# Side-chain swaps in an antibody Fv against UPF0102 protein A3J42_04385

The site on the bacterial UPF0102 protein A3J42_04385 posed a mixed chemical problem: hydrophobic side chains lay among acidic and basic ones, so a binder had to cover nonpolar surface without burying unpaired charges. All structures and binding changes described here were computed, not measured.

Target: MTDRKSLGRKGEDIACKALKRDRYKIVEKNYRCRQGEIDIIAEDKGKVLCFVEVKAKSSTGFGLPEEAVTRRKQSKIQAAAFSYIESKGLKSRAMRFDVVSVDLVSLVSRIIKNAFDADM

Starting Fv: VH: EVQLVESGGGLVQPGGSLRLSCAASGFNMDPFRMNWVRQAPGKGLEWVGEIKLETNDYTTHYAESVKGRFTISRDDSKNSLYLQMNSLKTEDTAVYYCARLRFYIDTSAFQQLKQDPWGQGTTVTVSS VL: DIVMTQTPLSLSVTPGQPASISCKSSQSLVGENGKNDLNWVLQKPGQSPQRLIYEASNRLSGVPDRFSGSGSGTDFTLKISRVEAEDVGVYYCMQDYKHITFGQGTKLEIK

Modelled complex:
Amino acid sequence: MTDRKSLGRKGEDIACKALKRDRYKIVEKNYRCRQGEIDIIAEDKGKVLCFVEVKAKSSTGFGLPEEAVTRRKQSKIQAAAFSYIESKGLKSRAMRFDVVSVDLVSLVSRIIKNAFDADM
Amino acid sequence: EVQLVESGGGLVQPGGSLRLSCAASGFNMDPFRMNWVRQAPGKGLEWVGEIKLETNDYTTHYAESVKGRFTISRDDSKNSLYLQMNSLKTEDTAVYYCARLRFYIDTSAFQQLKQDPWGQGTTVTVSS
Amino acid sequence: DIVMTQTPLSLSVTPGQPASISCKSSQSLVGENGKNDLNWVLQKPGQSPQRLIYEASNRLSGVPDRFSGSGSGTDFTLKISRVEAEDVGVYYCMQDYKHITFGQGTKLEIK
């Protein structure tokens, strides 16, 4: 299957494998709220709760993922993270925002930790 | 700027009803739990109750003093919070505040040092 | 419900002198990550309340460093190292471990 949904799922599967290889534990995928969504929620080995955006490309040059996440998209991810925190009652957790860039041709991925700050 | 503005306060007799509103501006309310807090004349702050998010089915919790008489609701599409007060007692006389009292977390990814918004309050007087 | 007990209920302090407020909870406020779900809130005259301290000891943005919080479990303290005129108001401890409850408040005045 080669449609857009299948390529998006492939990118997320590659990102999950990369995160697990780097000792993250996947907590939840495709979290949504009214204001936004989070591709992957994971814990790193230090128990930091990471809100992960997956940036996948199928046939073009590989961009810098933290530079490619627009300010509007960052705001939507931040809103979804607050929704997750509040809905789960996650008090006093260390948290950050990570990006996983994925090249769907070469299947190479890169984890960019602390890719952007939250400020609503 | 981030603001909460309460309205609907007034004078009402014991046994009466009143509905308070809280309008949020400068932020979207829907990813946050919202709270009502009251302060009787010359007295301290008393938490009234909370309402959770859509993902929690908007569940509510109340202080024992108001259980069964007060109902909190919200309309995220209007960015608004409500307090329905029934069977009012003289003890319910207070200034009523709405507040976003979010959990604070230790991360460089959030500016966790900013103040939570409180409204200016609306006065409810329950008197014969 | 978790009961929060503050002492003293009022303070009268000479400007420049320290102040200390105690808060005791009826049960431990230590959350899952080992942090204390204890906050300090100030209501200045004629104003809405504002949070000063979260997680027992962390200041919010814009709160002067003369304010410090300490304690763990059931016993907590707010200290003001040098009281200024702008510090007048009523101070509340507030737990958010299970729902929310406030202490009775401590009224701080300048003499």

Residues were numbered sequentially along each chain. Each variant was built on the baseline, the best design up to that point.

## Variant 1: heavy-chain F32→L and T107→R

Heavy-chain F32 rested against target F82, while heavy-chain T107 touched target M95 and hydrogen-bonded to its backbone. Given both swaps, the Fv was predicted to bind far worse. No reliable complex emerged; lost aromatic packing or a poorly accommodated arginine could have been responsible.

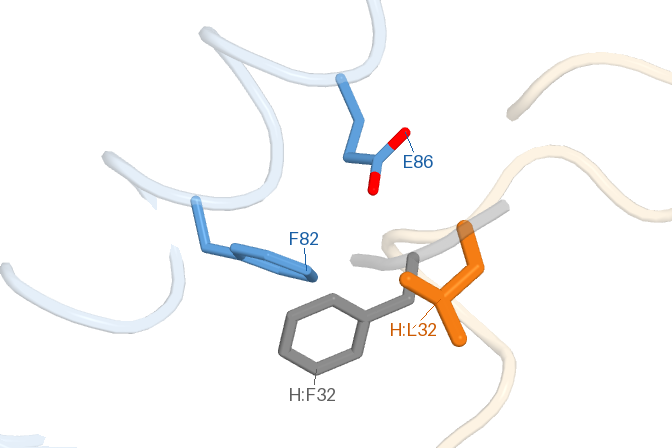
Heavy-chain F32→L beside target F82 and E86, with the old side chain gray, the new orange and target residues blue. Each close-up shows one of several predicted models, with close polar atoms joined by dashes; the text follows the consensus of the predictions, so the two can differ.

## Variant 2: heavy-chain R33→Y and I105→L, light-chain Y97→Q

Heavy-chain R33 formed a salt bridge with target E86, heavy-chain I105 contacted target I85 and M95, and the light-chain Y97 backbone hydrogen-bonded to target K91. After the swaps, predicted affinity was much lower. The binding geometry was uncertain, so no single swap could be blamed.

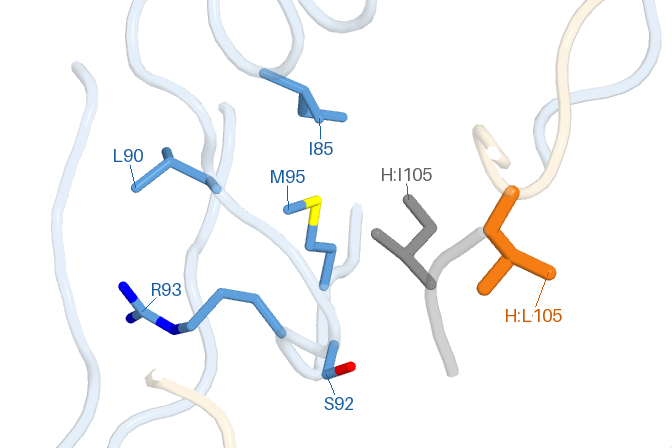
Heavy-chain I105→L, overlaid on the earlier pose, near target I85 and M95.

## Variant 3: heavy-chain F103→W, Y104→W and D106→V

Heavy-chain F103 touched target G89 and K91, and its backbone hydrogen-bonded to target E86. Heavy-chain Y104 grazed target S92, and heavy-chain D106 paired backbones with target R93. These swaps improved predicted affinity and entered the baseline.

W103 retained its predecessor's partners, while V106 exchanged the backbone bond for contact with target M95. W104 settled against target F82, I85 and M95 and hydrogen-bonded to E86. An indole offers both a broad nonpolar face and a hydrogen-bond donor, which plausibly suited this patch, although its contribution was not isolated.

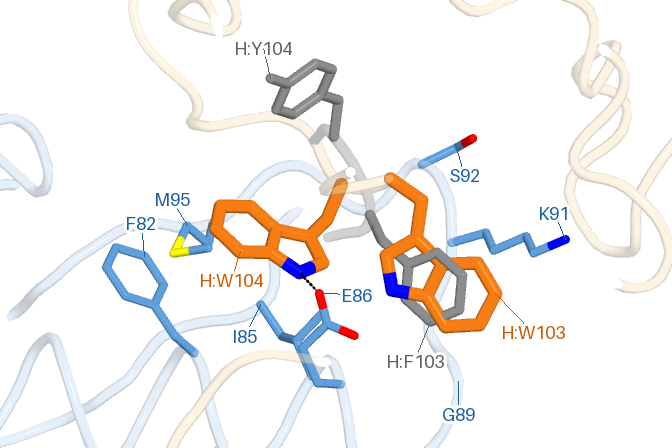
Heavy-chain Y104→W and F103→W with target F82, I85, E86, K91 and M95.

## Variant 4: heavy-chain R102→E, light-chain D37→S

Heavy-chain R102 had no persistent partner, whereas light-chain D37 formed a salt bridge with target K91. The predicted direction of binding was sharply downward. The Fv could not be placed confidently, but losing that bridge and adding an acid near target E86 were plausible causes.

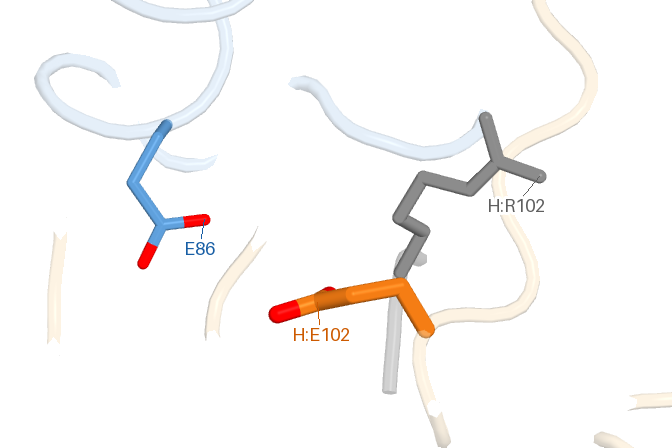
Heavy-chain R102→E with target E86.

## Variant 5: heavy-chain E54→Q and W103→K

Heavy-chain E54 paired with the charge of target R34, and heavy-chain W103 lay against target E86, G89 and K91. The variant was predicted to bind far worse, with no dependable arrangement. Neutralizing the acid may have cost a salt bridge, and the lysine may have repelled target K91.

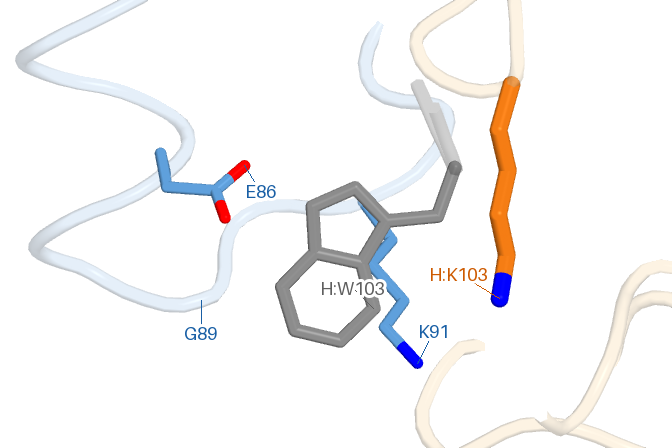
Heavy-chain W103→K with target E86, G89 and K91.

## Variant 6: heavy-chain R33→Q, light-chain Y97→F

In this baseline, heavy-chain R33 only brushed target E86, as light-chain Y97 did target K91. As a result of the swaps, computed affinity decreased greatly. No clear binding mode remained, and such marginal contacts did not explain the loss.

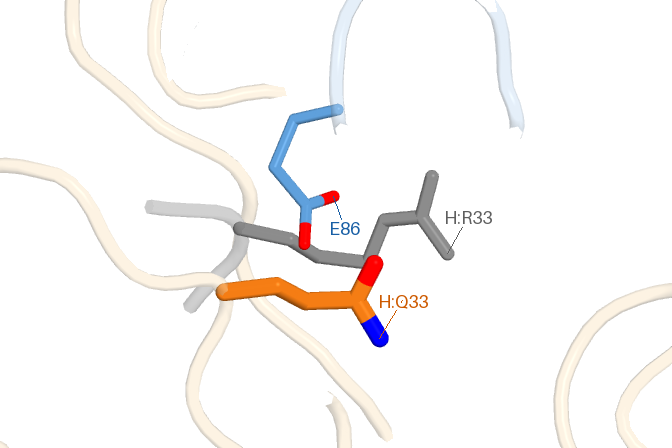
Heavy-chain R33→Q with target E86.

## Variant 7: heavy-chain R33→V and V106→N, light-chain Y97→D

Heavy-chain V106 contacted target M95; heavy-chain R33 and light-chain Y97 skimmed target E86 and K91, respectively. Given these swaps, the Fv was expected to bind much more weakly. Its placement was unresolved, though polar asparagine may have been a poor partner for methionine.

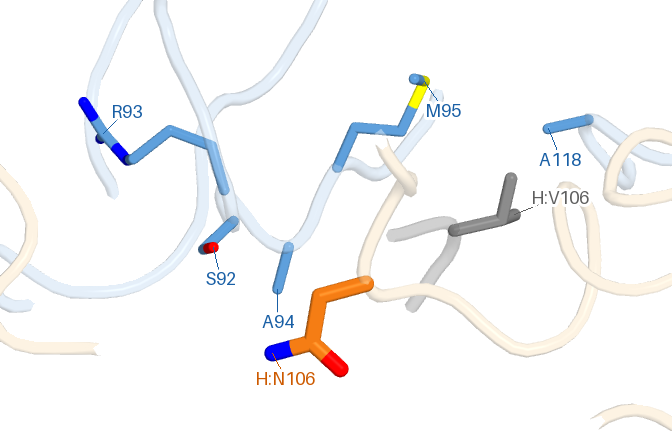
Heavy-chain V106→N, overlaid on the earlier pose, near target A94, M95 and A118.

## Variant 8: heavy-chain P31→D and T55→V, light-chain Y97→F

Heavy-chain P31 sat against target F82 and S83. Heavy-chain T55 grazed target Y31, S83 and S87, and light-chain Y97 grazed target K91. After the swaps, modelled affinity was far lower and the geometry unreliable. A carboxylate beside the target's phenyl ring was one possible cause.

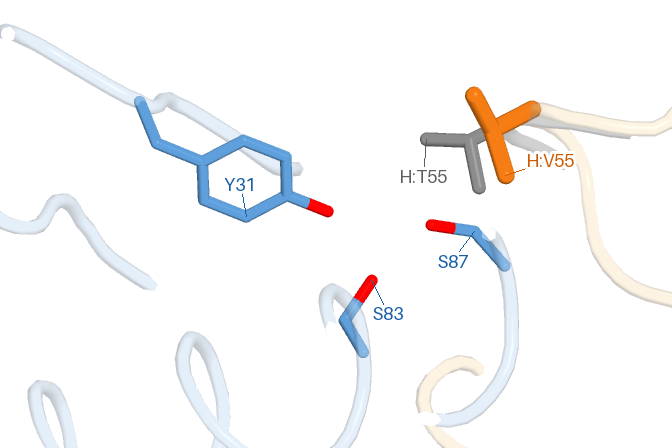
Heavy-chain T55→V, overlaid on the earlier pose, near target Y31, S83 and S87.

## Variant 9: heavy-chain R33→V, E54→D and W103→Y

Heavy-chain R33 lightly touched target E86, heavy-chain E54 bridged to target R34, and heavy-chain W103 contacted target E86, G89 and K91. The combination improved predicted affinity and became the baseline.

V33 now pressed against target E86, D54 hydrogen-bonded to target Q35, and Y103 had no lasting contact. Elsewhere, heavy-chain R102 gained a salt bridge with target E86, and heavy-chain I105 touched target A94 and paired backbones with M95. Light-chain N33 and E55 lost hydrogen bonds to target K91 and S92, respectively. The benefit may therefore have come from a rearranged interface more than from the new side chains' own contacts.

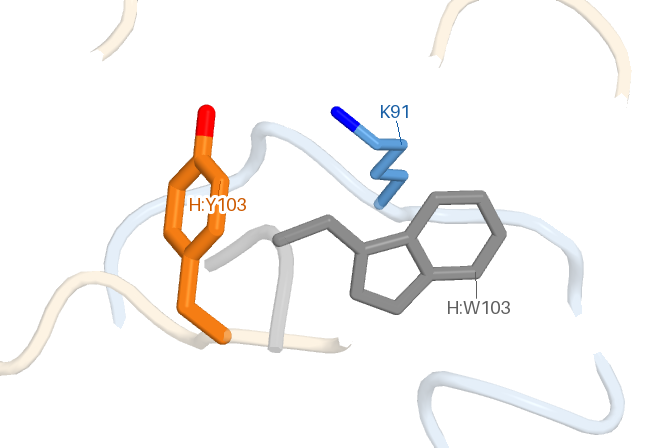
Heavy-chain W103→Y near target K91, with the old binder overlaid on the new pose.

## Variant 10: heavy-chain F32→M and D54→E, light-chain N33→D

Heavy-chain F32 contacted target F82 and M120, heavy-chain D54 hydrogen-bonded to target Q35, and light-chain N33 skimmed target S92 and R93. Predicted binding moved steeply downward, leaving no trustworthy structure. As in variant 1, removing the ring at heavy-chain position 32 may have contributed.

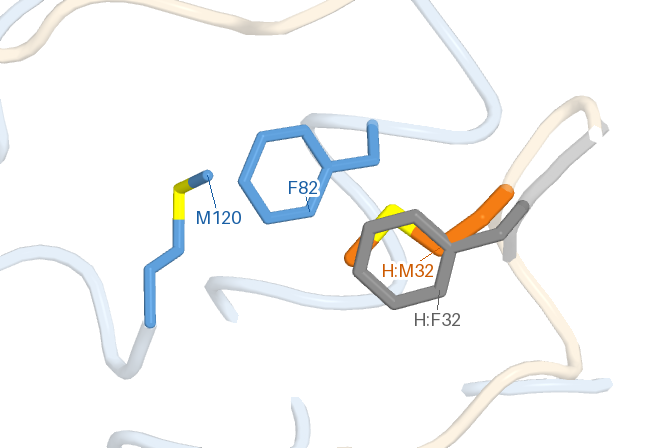
Heavy-chain F32→M with target F82 and M120.

## Variant 11: heavy-chain S108→N, light-chain E55→L

Heavy-chain S108 hydrogen-bonded to target D117, and light-chain E55 scarcely reached target S92. The variant was predicted to bind better and was carried forward.

N108 kept the hydrogen bond, while L55 made no consistent contact. Heavy-chain V106 shifted from target M95 to M120, heavy-chain I105 added target S92, and heavy-chain R102 approached the like charge of target K91. These mixed changes did not clearly explain the gain.

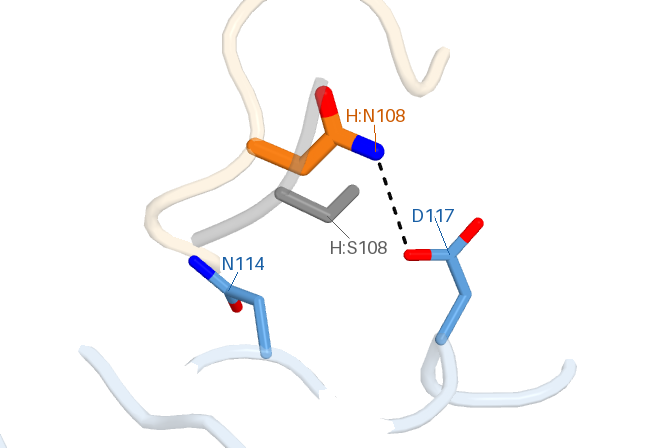
Heavy-chain S108→N with target N114 and D117.

## Variant 12: heavy-chain L53→I, N56→Y and N108→Q

Heavy-chain L53 leaned on target S83 and E86; heavy-chain N56 and N108 hydrogen-bonded to the target's E86 backbone and D117, respectively. As a result of the swaps, predicted affinity fell steeply. No convincing complex formed, perhaps because the reshaped side chains no longer fitted these close contacts.

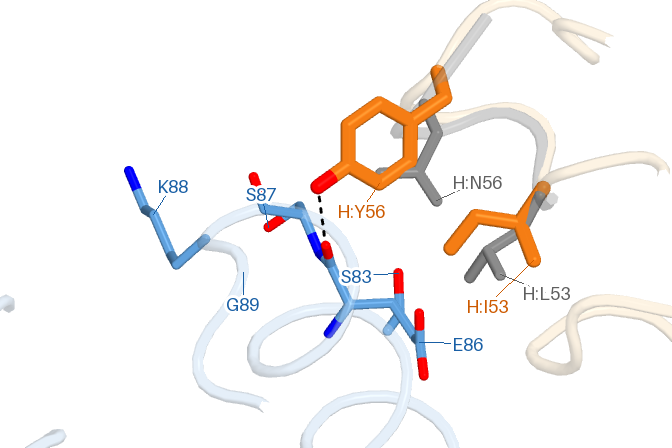
Heavy-chain N56→Y and L53→I with target S83, E86 and S87.

## Variant 13: heavy-chain D30→S, F32→Y and Q111→D

Heavy-chain D30 bridged to target R34 and touched Q35, while heavy-chain F32 met target F82. Heavy-chain Q111 contacted target D117 and hydrogen-bonded to the A118 backbone. Given these swaps, the Fv was expected to bind far worse.

S30 hydrogen-bonded to target Q35 and Y32 contacted target F82 and M120, but D111 hardly touched target D117, possibly through charge repulsion. Target R34 lost its salt bridges to both heavy-chain position 30 and framework D76, probably a substantial cost.

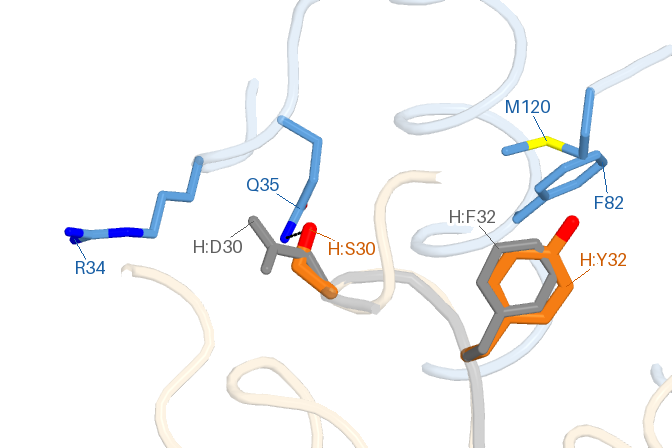
Heavy-chain D30→S and F32→Y with target R34, Q35, F82 and M120.

## Variant 14: heavy-chain I105→S and N108→R, light-chain N33→T

Heavy-chain I105 touched target S92 and A94 and paired backbones with M95. Heavy-chain N108 hydrogen-bonded to target D117, and light-chain N33 to the target S92 backbone. After the swaps, computed affinity was much lower.

R108 gained a salt bridge with target D117, and S105 kept the backbone pairing. However, S105 lost target S92, T33 lost its hydrogen bond, and heavy-chain V106 and K114 lost interactions with target M120. Those losses apparently outweighed the new charge pair.

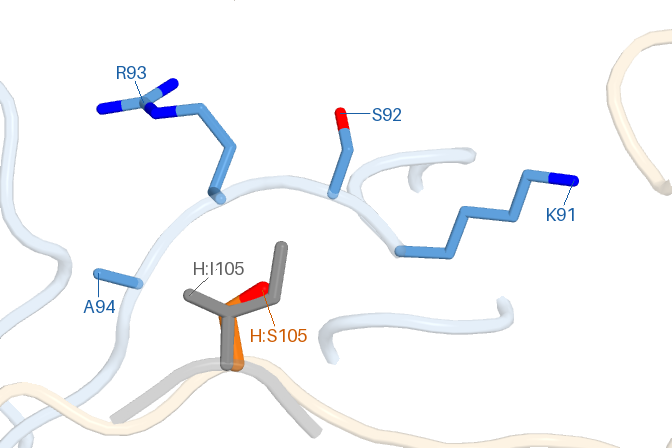
Heavy-chain I105→S with target S92, R93 and A94.

## Variant 15: heavy-chain T55→Y and K114→V

Heavy-chain T55 brushed target Y31, S83 and S87, while heavy-chain K114 bridged to target D119 and paired backbones with M120. These swaps greatly weakened predicted affinity.

Y55 reached target S87 and K88, but V114 only grazed target M120. Heavy-chain D54 also lost a salt bridge it had by then formed with target R34, and heavy-chain N56 lost its hydrogen bond. The added contacts probably could not repay these polar losses.

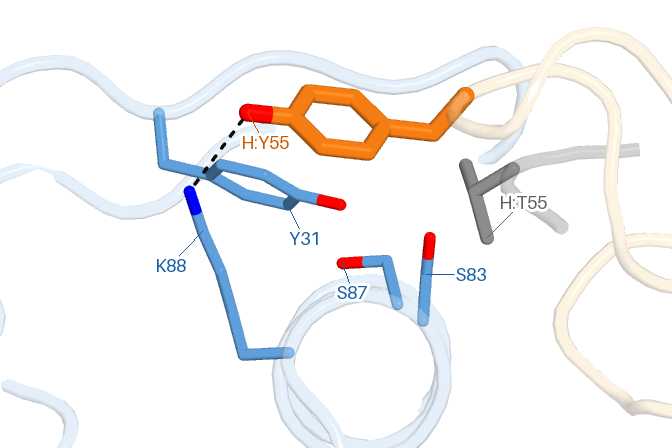
Heavy-chain T55→Y with target Y31, S83, S87 and K88.

## Variant 16: heavy-chain R102→D, Q111→L and Q112→Y

Heavy-chain R102 bridged to target E86 beside K91, heavy-chain Q111 engaged target D117 and A118, and heavy-chain Q112 had no regular partner. The predicted direction was strongly downward, with no well-defined complex. Aspartate might have complemented target K91, but repulsion from E86 plausibly mattered more.

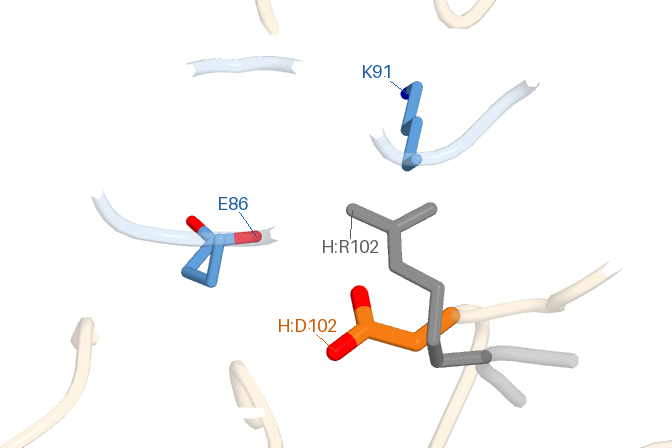
Heavy-chain R102→D with target E86 and K91.

## Variant 17: heavy-chain R102→P and W104→F

Heavy-chain R102 paired with target E86, and heavy-chain W104 covered target F82, I85, E86, M95 and M120. The variant was predicted to bind far worse.

P102 touched target M120, while F104 left the hydrophobic patch and merely skimmed target K91 and S92. Heavy-chain K52 took over the bridge to target E86, and heavy-chain D30 lost target R34 and Q35. Proline's rigidity, the smaller ring or both may have displaced the loop.

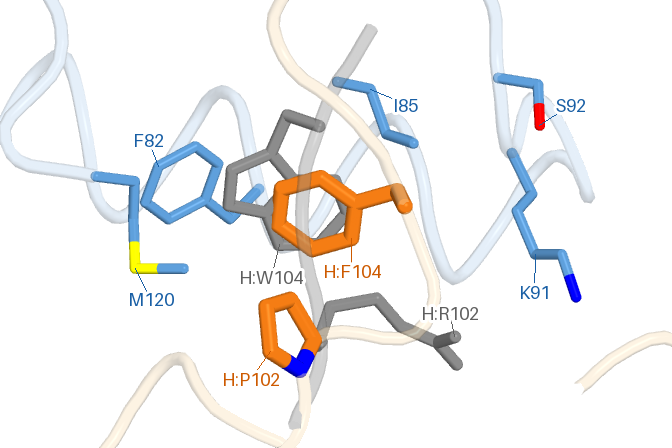
Heavy-chain W104→F and R102→P near target F82, K91, S92 and M120, with the old binder overlaid on the new pose.

## The resulting Fv

Variant 11 was the best design, predicted to bind far better than the start, with a moderately confident interface. It carried heavy-chain R33→V, E54→D, F103→Y, Y104→W, D106→V and S108→N, plus light-chain E55→L.

Final Fv: VH: EVQLVESGGGLVQPGGSLRLSCAASGFNMDPFVMNWVRQAPGKGLEWVGEIKLDTNDYTTHYAESVKGRFTISRDDSKNSLYLQMNSLKTEDTAVYYCARLRYWIVTNAFQQLKQDPWGQGTTVTVSS VL: DIVMTQTPLSLSVTPGQPASISCKSSQSLVGENGKNDLNWVLQKPGQSPQRLIYLASNRLSGVPDRFSGSGSGTDFTLKISRVEAEDVGVYYCMQDYKHITFGQGTKLEIK

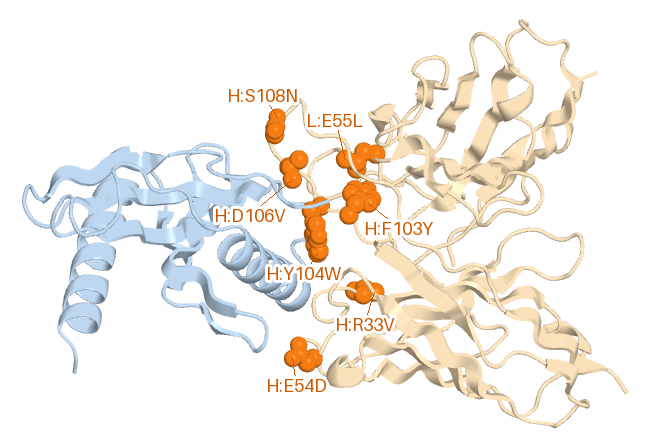
The final complex, with the target pale blue, the binder pale orange and altered side chains as orange spheres.

## What the predictions favored

The predictions favored a nonpolar center: heavy-chain W104 over target F82, I85 and M95, supported by heavy-chain P31, F32, I105 and V106. Around it, they favored complementary charges, with heavy-chain acids at 30, 54 and 76 facing target R34, heavy-chain R102 facing target E86, heavy-chain K114 facing target D119, and light-chain D37 facing target K91. Neutral amides at heavy-chain 56, 108 and 111 supplied hydrogen bonds.

They disfavored combinations that shrank the central hydrophobic residues, placed acids at heavy-chain 31, 102 or 111, or traded established salt bridges for peripheral contacts. Every variant replacing light-chain Y97 also fared poorly, for unclear reasons. Because swaps always came in groups, each single-position preference remained an inference.